Side-chain changes in a minibinder against a pyridoxamine 5'-phosphate oxidase family protein

An arginine on a strand of the target met three charged binder residues at once: two glutamates and another arginine. The target was a pyridoxamine 5'-phosphate oxidase family protein from Actinomycetota, and the 77-residue minibinder faced it with its second and third helices. All complexes here were modelled, so every outcome is a prediction, not a measurement.

Target sequence: MSMQVPVELLPEVVRGYGQSAYAVVSDPAGPPRVTHVMPTFTGVTLTFDLGRTSCALLETNPHLSVLWPAVHAETMSLIVDADVLGVSTDGTVTVRAAAAVRHRPAPQPESHDSMGCASGD

Starting binder: GEEELERALRDYEVRLRERLPPERAERFVAYRRELYEEYKEAMERARRGREGRESVELYLGDQARNLIARLDRILAQ

Each trial made one change to the running best, initially the starting binder. Changed positions always belong to the binder, and the residues they touch belong to the target.

Trial 1 changed Y to S at position 31, in helix 2, where the tyrosine lay against M3, V5, P6 and L9. Adding this change was predicted to make binding much weaker. No reliable pose emerged, probably because serine was too small to cover that nonpolar patch.

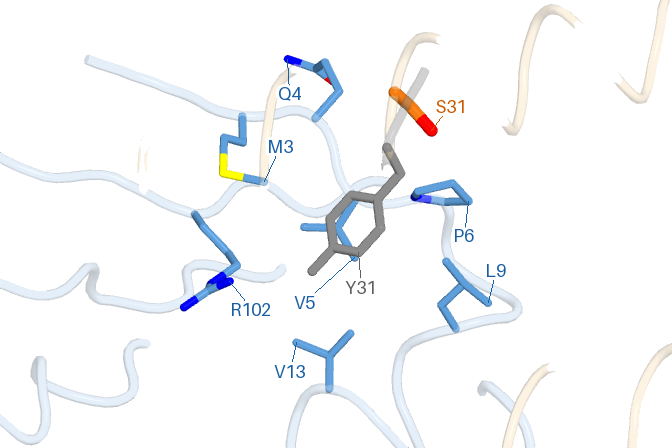
Y to S at position 31, laid onto the earlier pose near M3, V5, P6 and L9, with the old side chain gray, the new one orange and target residues blue. Dashes in these pictures mark polar contacts in a single prediction; only those that persist from model to model count as bonds in the text.

Trial 2 changed F to Q at position 28, one turn away, whose ring touched P6, E8 and L9. Were the binder to take this on, the expected result would be a loss of binding. Its placement became uncertain, suggesting that a polar amide substituted poorly for a ring against proline and leucine.

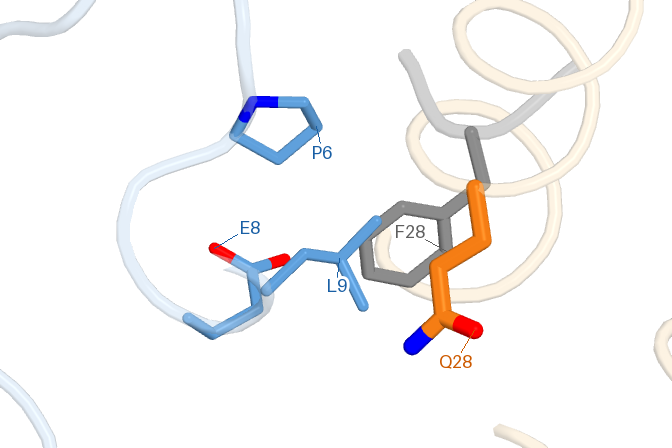
F to Q at position 28, beside target P6, E8 and L9.

Trial 3 changed E to F at position 38, in helix 2, where the glutamate contacted M3 and M76 and formed a salt bridge with R104. With phenylalanine in place, predicted binding was far worse. The complex could not be modelled with confidence; removing an acid beside the target's arginine was a likely cause.

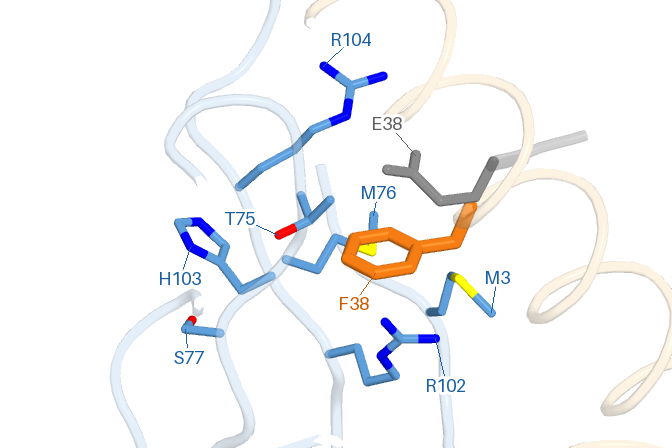
E to F at position 38, overlaid on the earlier pose near target M3, M76, R102 and R104.

Trial 4 changed R to P at position 27, which had a salt bridge to E8. The variant was predicted to lose affinity. It had no dependable pose, perhaps because proline both removed the charge and, lacking a backbone amide hydrogen, disturbed helix 2.

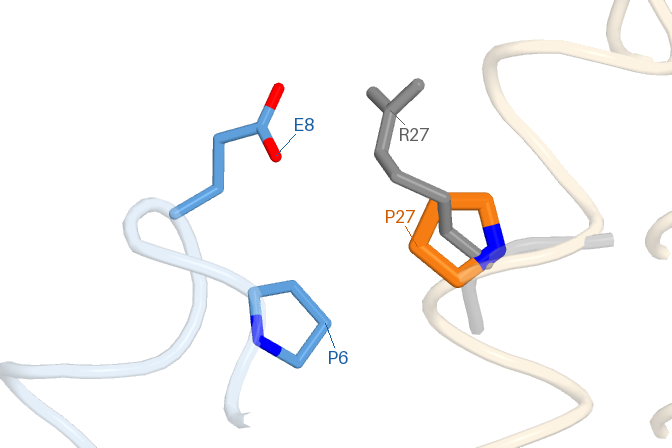
R to P at position 27, beside target P6 and E8.

Trial 5 changed Y to R at position 31, again replacing the ring over M3, V5, P6 and L9. With arginine, the modelled binder gripped far worse. Its position was unresolved, as with serine, which suggested that the patch needed a broad, largely nonpolar face and that length alone would not do.

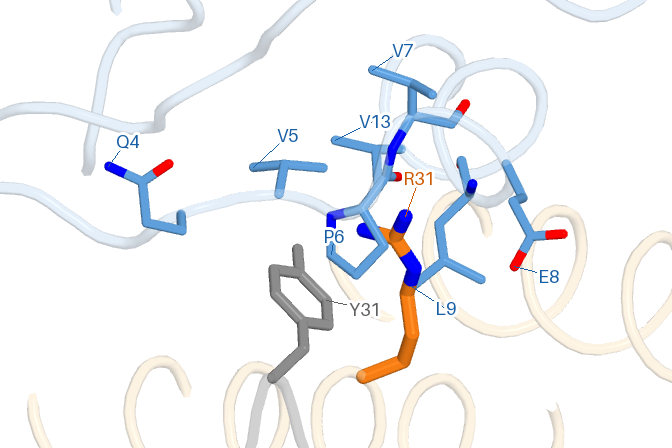
Y to R at position 31, overlaid on the earlier pose near target V5, P6 and L9.

Trial 6 changed R to K at position 70, in helix 3, where arginine touched L9 and E12 and hydrogen-bonded to the backbone of E8. Introducing lysine was predicted to leave binding about the same, and the change was not kept. Lysine retained the packing without the hydrogen bond, so that bond probably contributed little.

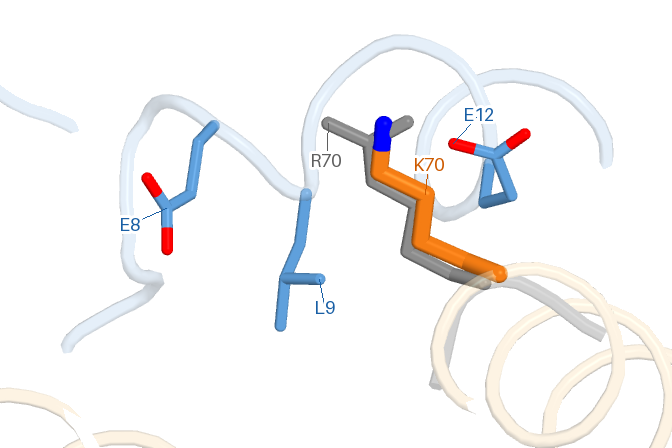
R to K at position 70, beside target E8, L9 and E12.

Trial 7 changed R to A at position 48, a helix 2 site without lasting target contact. Were the binder to adopt it, essentially no change in binding would be expected, and the arginine stayed. Alanine found no steady partner either, consistent with a position outside the interface.

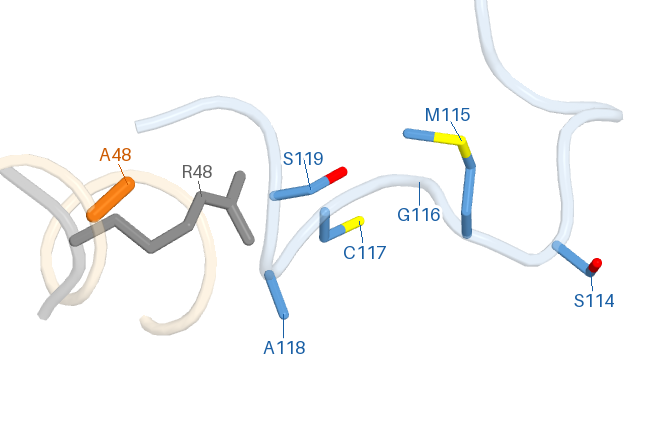
R to A at position 48, with target residues S114 through S119.

Trial 8 changed Q to Y at position 63, in helix 3, where glutamine only grazed V13, G16, Y17 and R102. With tyrosine in place, computed binding was far worse. No convincing pose remained. The light contacts did not explain this, though a bulky ring may have lacked room.

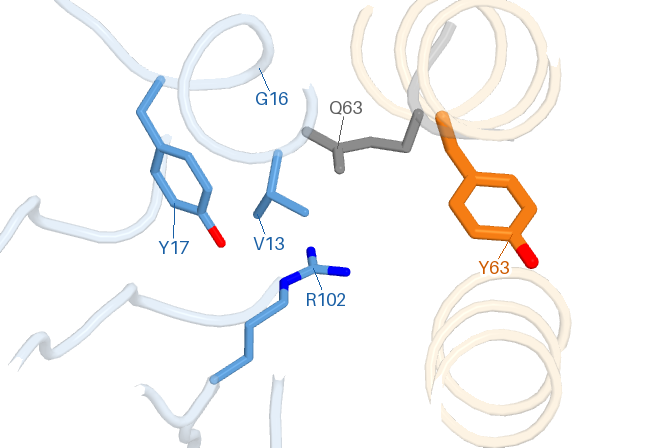
Q to Y at position 63, overlaid on the earlier pose near target V13, G16, Y17 and R102.

Trial 9 changed Y to K at position 59, in helix 3. The tyrosine rested against G16, V71, H72 and T75 and hydrogen-bonded to the G16 backbone. This variant was expected to lose affinity. It could not be placed reliably, perhaps because a flexible, charged chain could not reproduce the ring's packing.

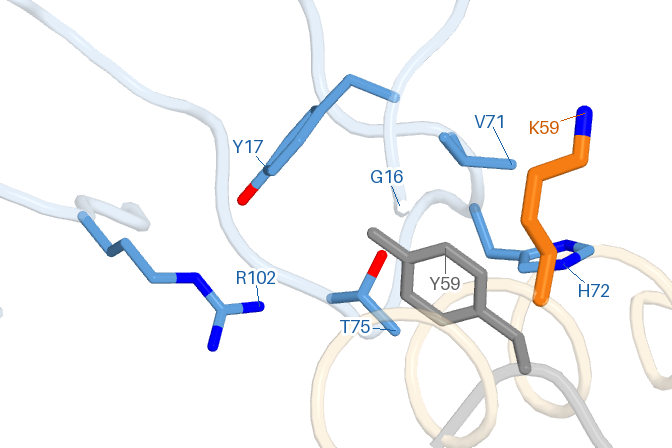
Y to K at position 59, overlaid on the earlier pose near target G16, V71, H72 and T75.

Trial 10 changed Y to F at position 59, removing only the hydroxyl from that same tyrosine beside G16. With phenylalanine, the binder was predicted to grip far better, and it became the running best. The ring met G16, Y17, V71 and T75 without the hydrogen bond, while binder R45 gained a salt bridge to E74. Burying a hydroxyl costs its interactions with water, and the bond to G16 may not have repaid that cost.

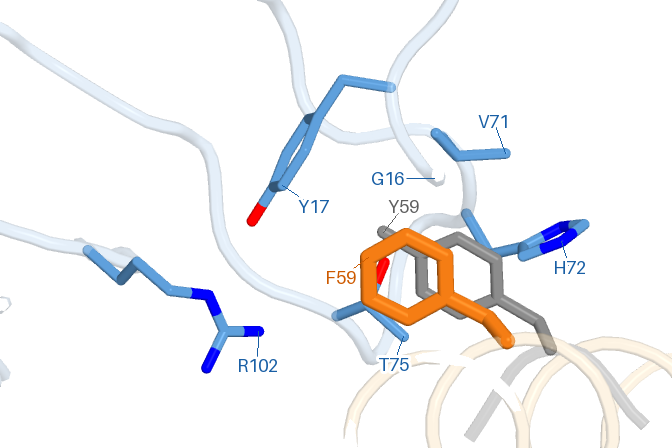
Y to F at position 59, among target G16, Y17, V71 and T75.

Trial 11 changed L to F at position 35, in helix 2, where leucine brushed M3 and R102. Adding the ring was predicted to tighten binding, and it was carried forward. F35 lay against R102, and binder Y31 gained a hydrogen bond to that arginine, while binder E38 switched its salt bridge from R102 to R104. Aromatic faces pair well with arginine, which may explain the gain.

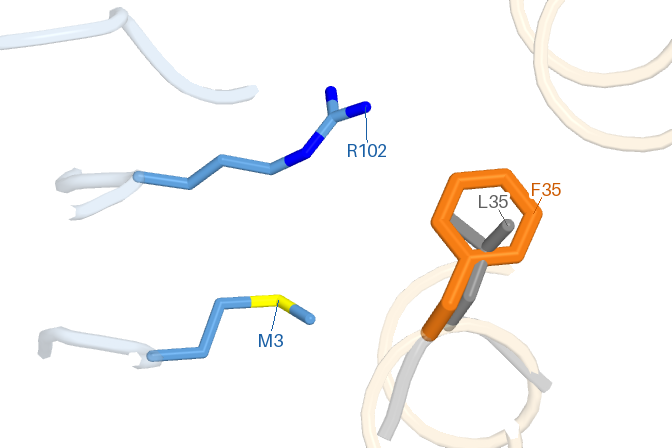
L to F at position 35, beside target M3 and R102.

Trial 12 changed E to L at position 34, a helix 2 residue in marginal contact with M3 and Q4. Were the binder to accept leucine, the predicted result would be a large loss of binding. Leucine did settle against M3, while binder F59 lost contact with Y17. These small shifts did not account for so large a drop.

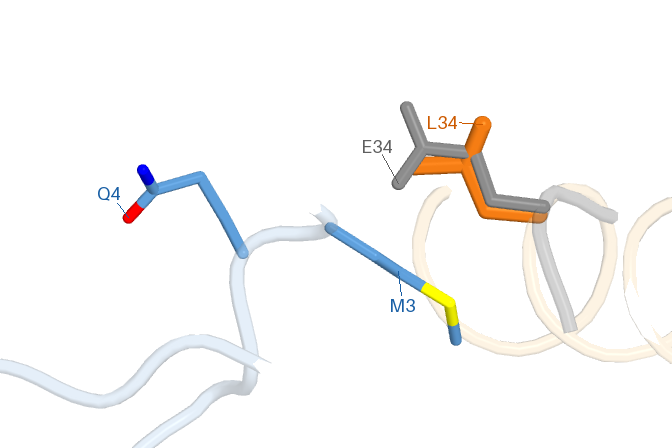
E to L at position 34, beside target M3 and Q4.

Trial 13 changed A to G at position 42, which just reached the target loop at E74 and T75. With glycine in place, modelled binding was much poorer. Glycine held no steady contact, and hydrogen bonds from binder Y31 to R102 and binder S55 to H72 disappeared. Its flexibility may have loosened helix 2, with effects across the interface.

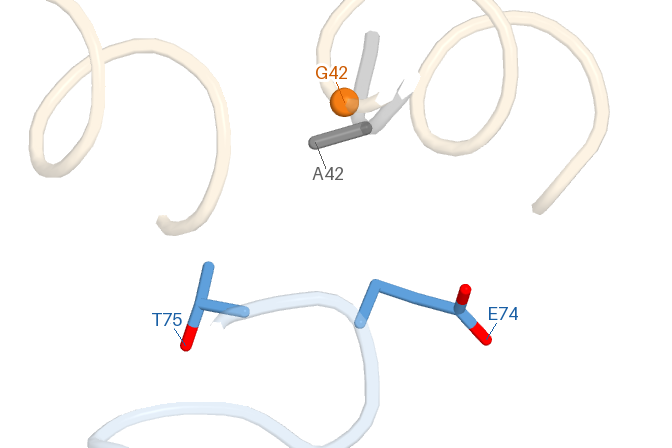
A to G at position 42, beside target E74 and T75.

Trial 14 changed E to L at position 41, another helix 2 acid paired with R104. The variant was predicted to lose a great deal of affinity. Leucine scarcely reached R104, and binder F35 came away from R102. The missing salt bridge was the simplest explanation.

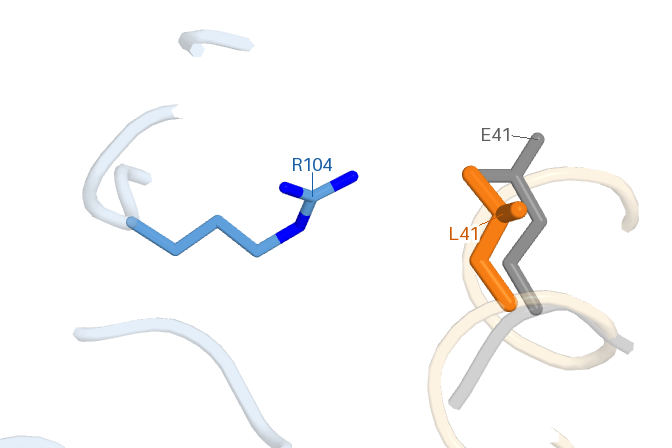
E to L at position 41, beside target R104.

Trial 15 changed R to A at position 70, where arginine now lay along E12 and formed a salt bridge with it. With alanine, the binder was predicted to grip better and became the running best. A70 touched L9 and E12, and binder R27 regained its bridge to E8, although binder Y31 lost its hydrogen bond to R102 and binder F35 its packing there. Since lysine had been neutral earlier, a short side chain may have seated the helix better than either long, positive one.

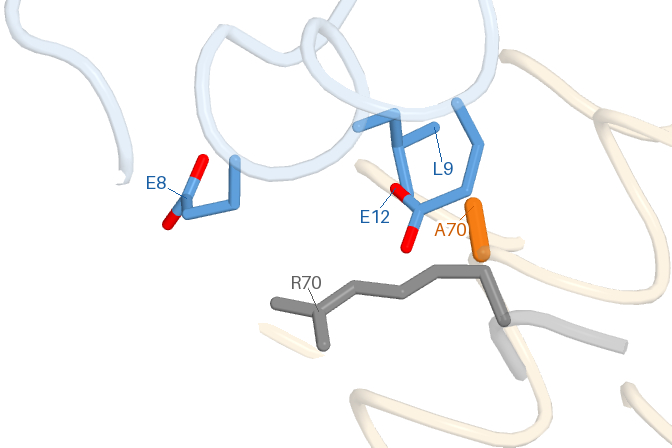
R to A at position 70, beside target E8, L9 and E12.

Trial 16 changed E to F at position 38 in this newer background, where glutamate touched M3, M76 and R104 and paired with the arginine's charge. Adding phenylalanine was expected to weaken binding. The ring kept M3 and M76 but lost R104, and binder R45 lost its hydrogen bond to the E74 backbone. Both trials here suggested that packing could not replace the charge.

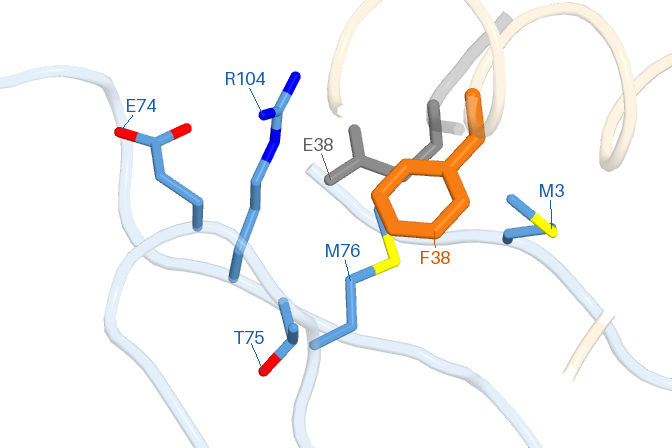
E to F at position 38, beside target M3, M76 and R104.

Trial 17 changed R to H at position 24, early in helix 2, where arginine formed a salt bridge with E8. Were the binder to carry histidine, a large loss of binding would be expected. No trustworthy pose was found. Shorter and mostly uncharged, histidine probably could not sustain the bridge.

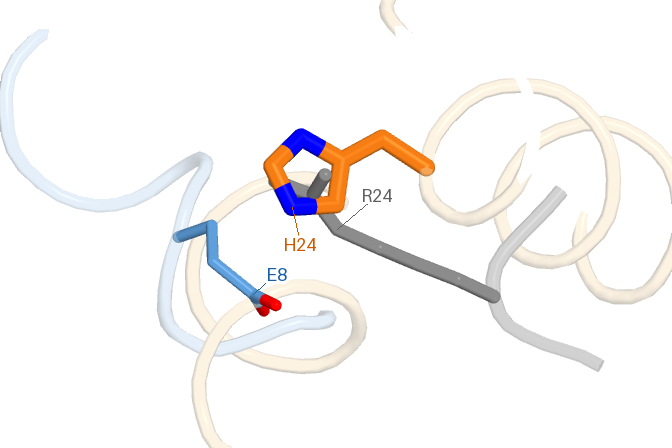
R to H at position 24, overlaid on the earlier pose near target E8.

Trial 18 changed R to A at position 73, in helix 3. This arginine lay against E12, paired with its charge and hydrogen-bonded to the E8 backbone. With alanine in place, predicted binding was far worse. A73 still touched E12 but made neither polar interaction, and a new contact from binder I74 to L9 apparently did not compensate.

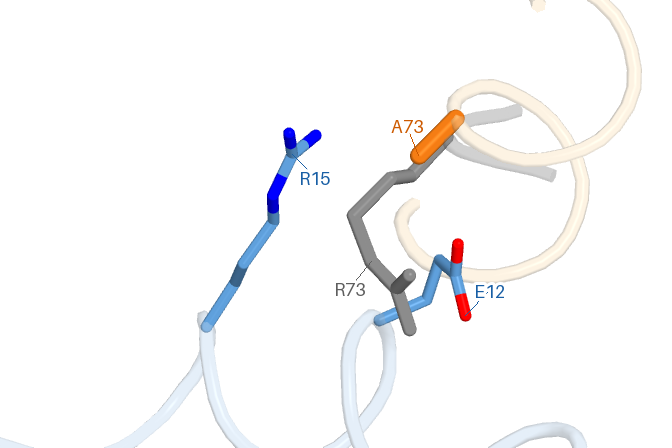
R to A at position 73, with the old binder laid onto the new pose near target E12 and R15.

The best design overall came from trial 15 and combined Y to F at position 59, L to F at position 35 and R to A at position 70. It was predicted to bind far better than the start, with a confidently modelled interface.

Final binder: GEEELERALRDYEVRLRERLPPERAERFVAYRREFYEEYKEAMERARRGREGRESVELFLGDQARNLIAALDRILAQ

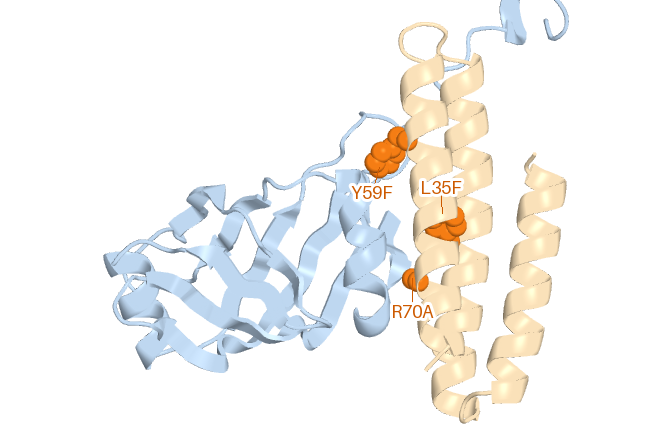
The final complex, with the target pale blue, the binder pale orange and side chains that differ from the start as orange spheres.

Against this target, the predictions favored aromatic rings at binder positions 28 and 31 over target P6 and L9, and phenylalanine at 59 between target G16 and the V71 to T75 loop. Phenylalanine was also preferred at 35, although its R102 contact did not persist. Charge pairs flanked this packing: binder glutamates 38 and 41 met target R104, binder arginines 24 and 27 met E8, and binder arginine 73 met E12. At position 70, small alanine fared best.

The predictions argued against removing those charge pairs, replacing the rings with polar side chains, or putting proline at 27 or glycine at 42 in helix 2. They also disfavored tyrosine at 63 and leucine at 34, so a light contact was no sign that a binder residue could be changed freely.